# Fitting a minibinder to a bacterial PadR domain

This site posed a problem of mixed chemistry. Exposed hydrophobic side chains lay between a flexible, basic loop and helices bearing both positive and negative charges. A binder had to cover the greasy parts while finding partners for any polar groups it took out of water.

The target was the PadR N-terminal domain-containing protein, a bacterial transcription regulator: MKLLTRSEEFVLLAVWRLQEDAYSLSIRDMLSEITGYEWSLGSVYTPLERLEKKRLLRSSLSNSTPERGGRKKRIYELTRLGREELLNIRAVEQQMWAGVNDAALAGGLA

The starting design was a helical minibinder of 66 residues: HNLSELSKPELEELEKIIEDAIHDVSEIAYEERESGNGNAKIKEILLDIMDELYVLLEEVKKAKAQ

A model of the two together, with the target as the first chain:
């Protein structure tokens, strides 16, 4: 499988972290808060679409009964392949970081 | 477009309406993607609409917090 884009990696991880509450708004909000970058709904939708086409995510309309006539949300979750890809991403990142001296990298930065 | 004229209960109602609209447009965009008959230009417009609704949602939340 080709390397995911950074956006795809972040969205995949956000879906895992949000568990049963991963939908476009909650994903956008989490990513904006954690990364410090402003994510738009359009910028979240594109990687969600690509990840689902790659079968790393799946989605369904929520099964909960709508309260007071509310809308069902499209909830995303990782497939088995998506979970394996997350673990592979972490393993590759750990190997890249293994040669990095954190103290030297941070030295002289105030 | 003057949110300062709305009461807190009215702002809460507007917030829910906008959230529902975002979900509806998101589902229309999802269906456009899945149909195989989808028009890429229409999908792009739908995504732009979602983002404009999101901007309005944030403005309503700001007004509600004041």
């Amino acid at each position: 499988m080709k390397l995911l884009t950074r956006s795809e990696e972040f969205v995949l991880l956000a879906v895992w972290r949000l568990q049963e509450d991963a939908y476009s708004l909650s994903i956008r909000d989490m990513l904006s808060e954690i990364t410090g970058y402003e994510w738009s709904l359009g910028s979240v939708y594109t990687p969600l679409e690509r990840l689902e086409k790659k079968r790393l995510l799946r989605s369904s309309l929520s099964n909960s009964t709508p309260e007071r006539g509310g809308r069902k949300k499209r909830i995303y979750e990782l497939t088995r392949l998506g979970r394996e890809e997350l673990l592979n991403i972490r393993a590759v990142e750990q190997q890249m970081w293994a040669g990095v001296n954190d103290a030297a990298l941070a030295g002289g930065l105030a | 477009h003057n949110l300062s004229e709305l009461s807190k209960p009215e702002l809460e109602e507007l917030e829910k309406i906008i959230e529902d609209a975002i979900h509806d447009v998101s589902e229309i965009a999802y269906e456009e993607r899945e149909s195989g008959n989808g028009n890429a230009k229409i999908k792009e417009i739908l995504l732009d609409i979602m983002d404009e609704l999101y901007v309005l949602l944030e403005e309503v939340k700001k007004a509600k917090a004041q």

All structures and outcomes here were computed, and none was tested by experiment. Each variant was made from, and compared with, the best design up to that point, called the parent. Edits always refer to the binder.

At the start, the binder's first helix ran past the target's Arg71, Lys73 and Arg74 toward Tyr45 and Glu52. Its second helix lay over the target's Leu41 and Gly42 and reached Arg28.

## The basic loop and the Leu41 patch

The predicted effect of H23S+E27A was much weaker binding. In the parent, the binder's His23 had rested against the target's Tyr23 and Lys73, while its Glu27 touched Leu61 and formed a salt bridge with Arg74. The variant could not be placed reliably on the target. Shortening both side chains probably removed too much support, though neither edit could be blamed alone.

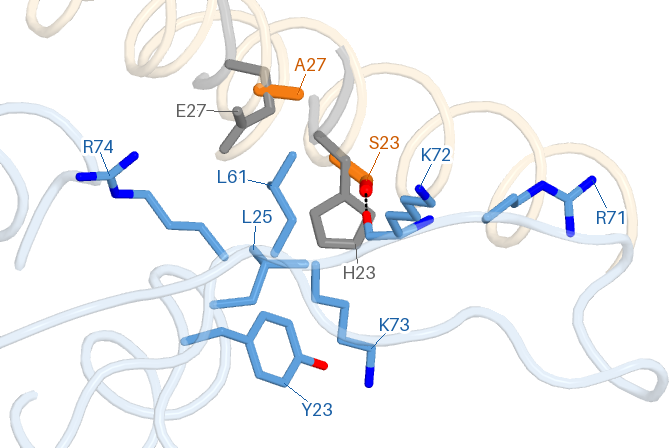
H23S+E27A near the target's Tyr23, Leu61, Lys73 and Arg74, with old side chains in gray, new ones in orange and target residues in blue. In every panel, a dashed line is a polar contact in that particular model; some don't hold up in repeat predictions, and the text doesn't count them.

Judged against the parent, D24G+Y54L brought a large predicted improvement. On the first helix, Gly24 gave up the aspartate's salt bridge and only grazed the target's Arg71, but the binder's Asp20 gained a hydrogen bond to that arginine's backbone and a contact with Gly70. On the second helix, Leu54 kept the tyrosine's packing against the target's Arg28 and Leu41, while losing its hydrogen bond to Arg28 and its contact with Leu25. The binder's Glu19 now met Leu25. Smaller side chains may have let the surfaces settle together, but the credit belonged to the pair. Both edits were carried forward.

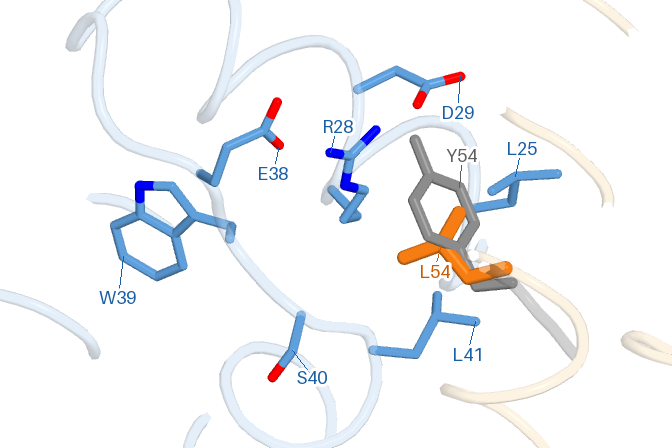
Y54L beside the target's Leu25, Arg28 and Leu41.

For I22Y+G24M, the predicted call was a large loss of binding. The binder's Ile22 had lain against the target's Leu41, and Gly24 had sat at the edge of Arg71. With both enlarged, no dependable complex emerged. Crowding at either position was a plausible cause, and the parent was retained.

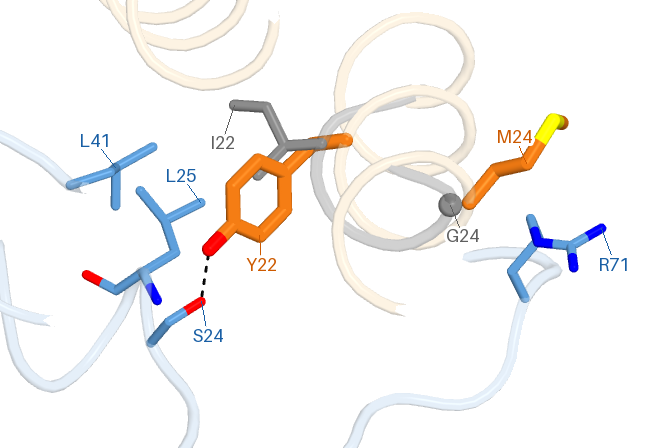
I22Y+G24M near the target's Leu25, Leu41 and Arg71.

D51N was computed to be unfavorable for binding. The binder's Asp51, on the second helix, had hydrogen bonded to the backbone of the target's Leu41 and Gly42. Asparagine kept those bonds but lost the packing against Ser40 and Leu41, and contacts gained by the first helix did not compensate. Backbone NH groups at the start of a helix often welcome a negative charge, so a neutral amide was probably a poorer partner. Asp51 stayed.

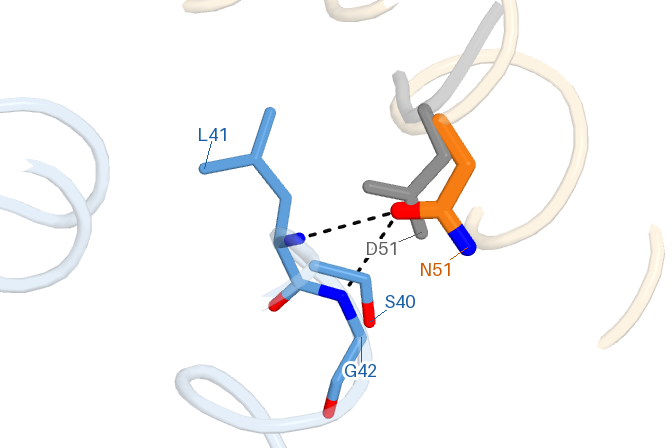
D51N at the target's Ser40, Leu41 and Gly42.

## Along the first helix

E27F+R33Q was expected to make binding far weaker. The binder's Glu27 had paired with the target's Arg74, and its Arg33 had paired with Glu52 while leaning on Glu49. Neither replacement could form a salt bridge, and the variant had no trustworthy docked position. Losing both charge pairs was a reasonable explanation, although the bulky phenylalanine could also have contributed.

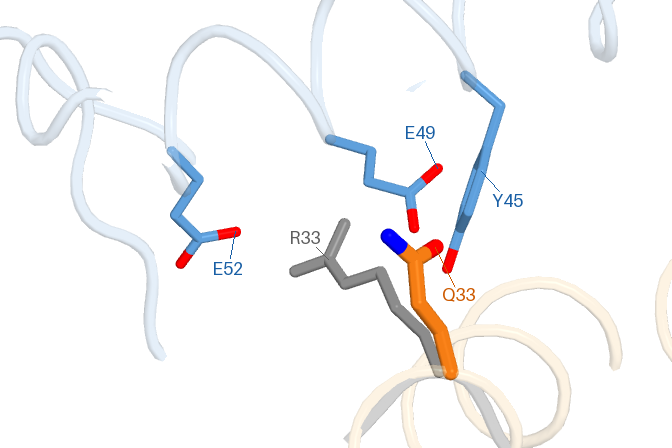
R33Q, laid onto the parent's pose, near the target's Tyr45, Glu49 and Glu52.

Relative to the parent, K16V caused a large reduction in modelled binding. The binder's Lys16 had only brushed the target's Arg68, yet the valine variant could not be docked with any certainty. So marginal a contact did not explain the result, and the parent was kept.

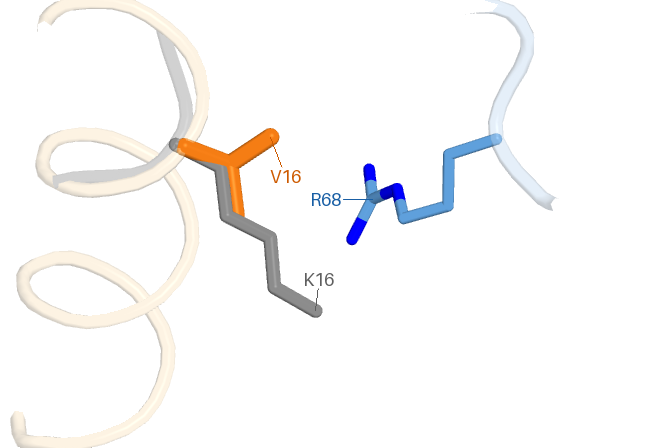
K16V, laid onto the parent's pose, near the target's Arg68.

The prediction for E13Q was essentially no change in binding. The binder's Glu13 had formed a salt bridge with the target's Arg68, whereas glutamine made no lasting contact. Charge pairs at an exposed rim compete with water and often contribute little, which seemed to apply here. The edit was not adopted.

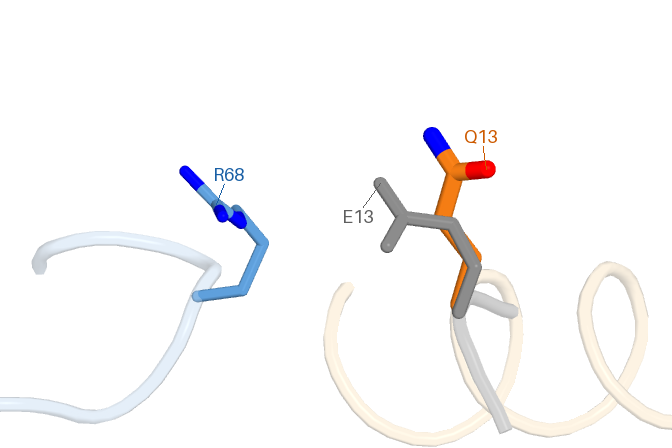
E13Q near the target's Arg68.

D20Q+Y30I came out as strongly unfavorable for predicted binding. The binder's Asp20 had nestled against the target's Gly70 and Arg71, hydrogen bonding to the latter's backbone. Farther along, its Tyr30 had packed against Glu52 and Arg74, with a hydrogen bond to Glu52 and another, through its backbone, to Tyr45. No convincing complex remained. Glutamine removed a charge beside the basic loop and isoleucine lacked the ring's reach, so either could have been responsible.

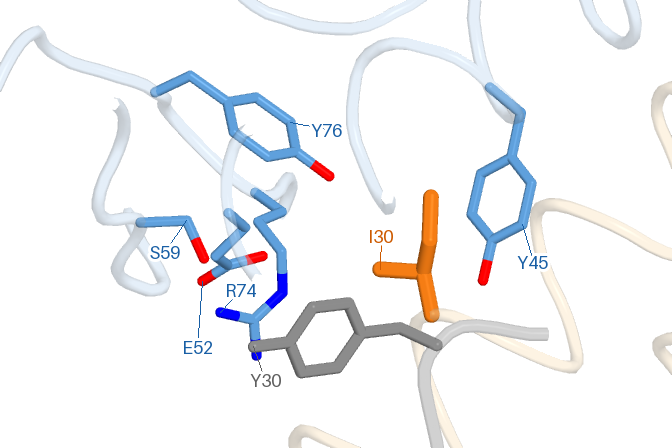
Y30I near the target's Tyr45, Glu52 and Arg74.

The computed result of D20S+L57I was much weaker binding. Serine shortened and neutralized the binder's Asp20 beside the target's Gly70 and Arg71. Isoleucine changed the shape of Leu57, a second-helix residue that had touched the target's Leu25. Again the binding position was uncertain. Both variants lacking Asp20 had fared badly, suggesting that it mattered, but each carried another edit.

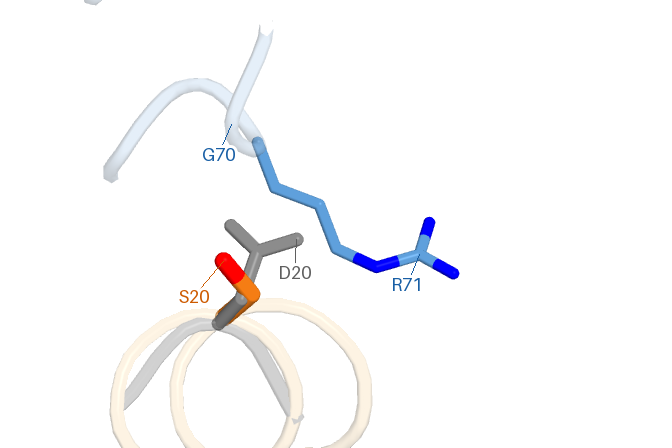
D20S, laid onto the parent's pose, beside the target's Gly70 and Arg71.

## Around Arg28

Compared with the parent, L54E sharply reduced predicted binding. Like leucine, the binder's Glu54 packed against the target's Arg28 and Leu41, and it added a salt bridge to the former and a hydrogen bond to the latter's backbone. Meanwhile, the binder's Asp51 lost its packing against Ser40 and Leu41. The new bonds probably failed to repay the cost of drawing a carboxylate out of water, close to the binder's own Asp51 and Glu58. Leu54 was kept.

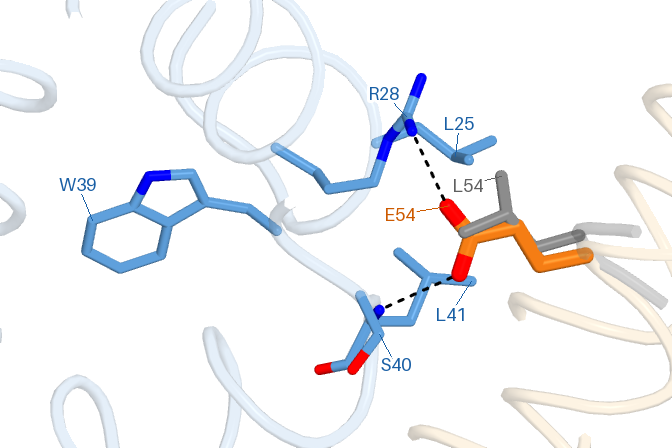
L54E among the target's Arg28, Ser40 and Leu41.

For E13V+E58K, the predicted call was little or no effect on binding. Valine, like glutamine before it, gave up the bridge to the target's Arg68. On the second helix, Glu58 had paired with the target's Arg28 while lying near the like-charged Asp29. Lysine instead paired with Glu38 and lay near the like-charged Arg28. The binder's Arg33 also switched its bridge from Glu52 to Glu49. These trades apparently balanced, and the parent stood.

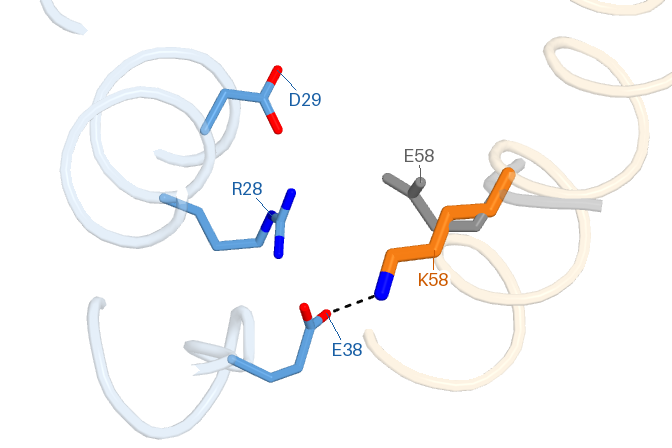
E58K near the target's Arg28, Asp29 and Glu38.

## Facing Lys73 and Arg74

E27I was modelled as unfavorable for binding. Isoleucine, in the middle of the first helix, exchanged the salt bridge with the target's Arg74 for packing against Leu61 and Lys72. The binder's Asp20 also lost its contact with Gly70 and its hydrogen bond to the Arg71 backbone, despite new contacts at the binder's His23 and Ser26. This single edit suggested that an acid helped position the helix on this basic surface, in keeping with the earlier alanine and phenylalanine variants. Glu27 stayed.

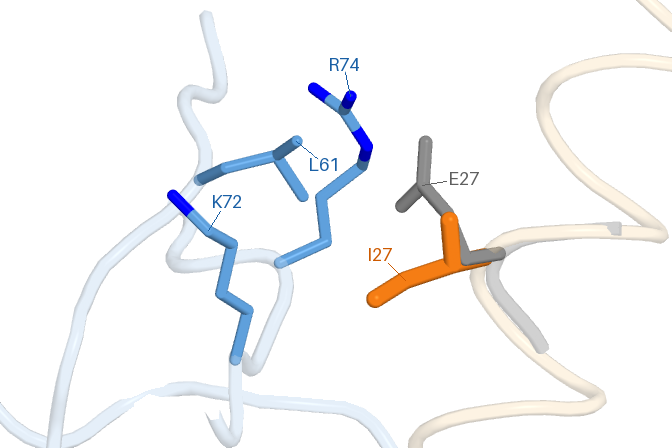
E27I near the target's Leu61, Lys72 and Arg74.

H23E was expected to make binding stronger. The binder's histidine had lain against the target's Tyr23 and Lys73, whereas glutamate lay against Arg71 and Lys73. No new salt bridge appeared, but a negative side chain plausibly suited these positive surroundings better than a mostly neutral ring. This variant became the parent.

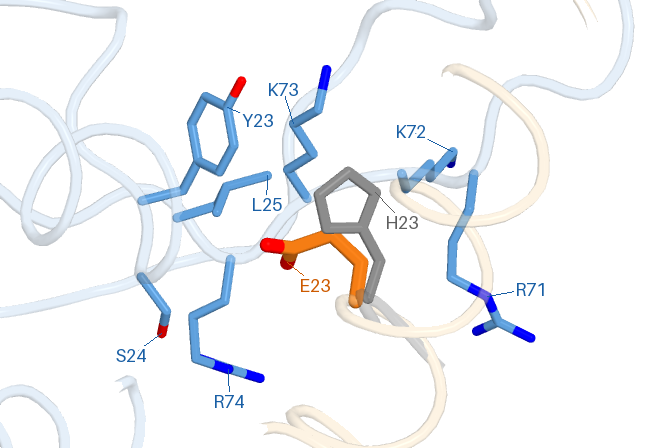
H23E among the target's Tyr23, Arg71, Lys73 and Arg74.

## The binder's periphery and the Tyr45 face

Against the new parent, the computed effect of E5A was neutral. The position lay in a loop near the binder's N-terminus, where neither glutamate nor alanine made steady contact with the target. The edit was left behind.

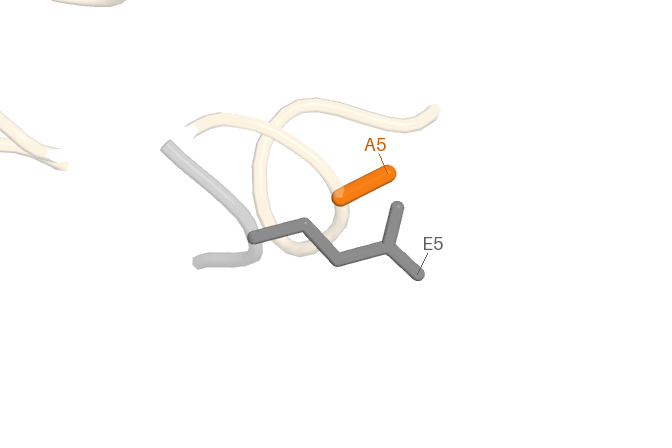
E5A, with no target residue close enough to be drawn.

The prediction for K16V+S26V was enhanced binding. The binder's Ser26 had only skimmed the target's Ser24 and Tyr45, while Val26 packed against Tyr45, a natural partner for a small hydrophobic group. Val16 remained marginal, just reaching the target's Gly69. The binder's Glu23 gained a hydrogen bond to the Arg74 backbone and its Arg33 met the target's Lys53, although its Tyr30 let go of Glu52.

Since K16V alone had fared badly, S26V was the more tempting explanation. However, it was never tried alone, and the parent had since acquired Glu23. Both edits were carried forward.

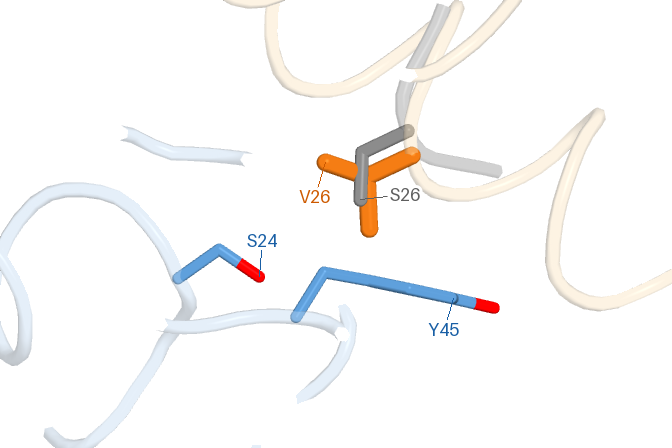
S26V beside the target's Ser24 and Tyr45.

A29L+L54G came out about neutral for predicted binding. Leu29, on the first helix, touched the target's Tyr45 as alanine had. Gly54 surrendered most of the leucine's contact with Arg28, Ser40 and Leu41. The binder's Asp51 gained a hydrogen bond to Ser40, while its Tyr30 lost the backbone bond to Tyr45. The larger residue may have offset the smaller, or neither mattered much. Either way, the earlier L54E result looked more like a penalty for charge than a need for leucine. The parent was unchanged.

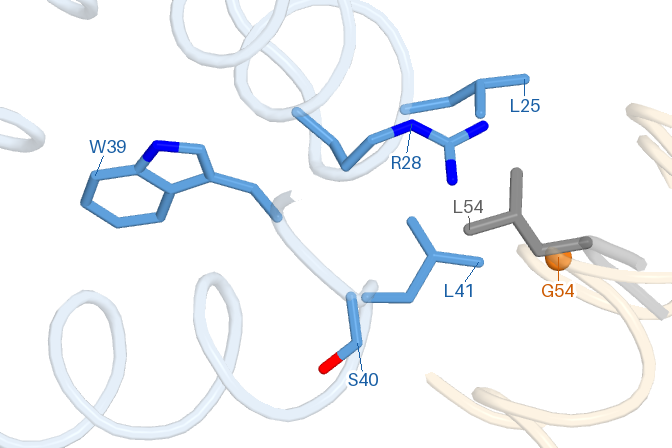
L54G near the target's Arg28, Ser40 and Leu41.

The predicted effect of L47M+D51N was weaker binding. On the second helix, Met47 covered the target's Gly42 and Tyr45 as leucine had. Asn51 again kept the backbone hydrogen bonds while losing the packing against Ser40 and Leu41. This echoed D51N alone, so methionine offered no evident rescue, and neither edit was kept.

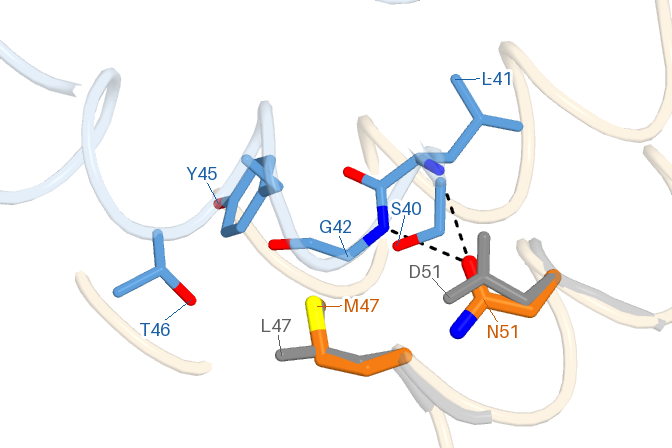
L47M+D51N beside the target's Ser40, Leu41, Gly42 and Tyr45.

## What the target wants from a binder

The best design combined K16V+H23E+D24G+S26V+Y54L. It was predicted to bind far better than the starting design, with a confidently modelled interface.

Its sequence was: HNLSELSKPELEELEVIIEDAIEGVVEIAYEERESGNGNAKIKEILLDIMDELLVLLEEVKKAKAQ

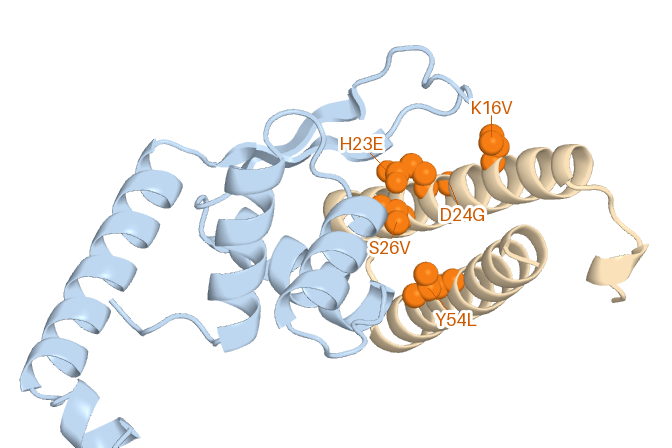
The final complex, with the target in pale blue, the binder in pale orange and side chains that differ from the start as orange spheres.

The predictions favored acids facing the target's Arg71, Lys73 and Arg74. Single edits supported the binder's Glu23 and Glu27, while Asp20 had support only from paired edits. They also favored aspartate over asparagine at binder position 51, against the backbone of the target's Leu41 and Gly42.

Over the target's Leu41 and Tyr45, the favored design placed nonpolar side chains: Ile22, Val26, Ala29, Leu47, Met50 and Leu54. It kept glycine at position 24, Tyr30 against the target's Arg74, and Arg33 paired with Glu52, though none of these was tested alone. Binder positions 5, 13 and 58 appeared tolerant, while position 16 seemed to depend on context.

The predictions argued against an acid at binder position 54, removing the charge at 27 or 51, and enlarging 22 and 24 together. They favored matching each side chain to its surroundings over adding salt bridges wherever one could form.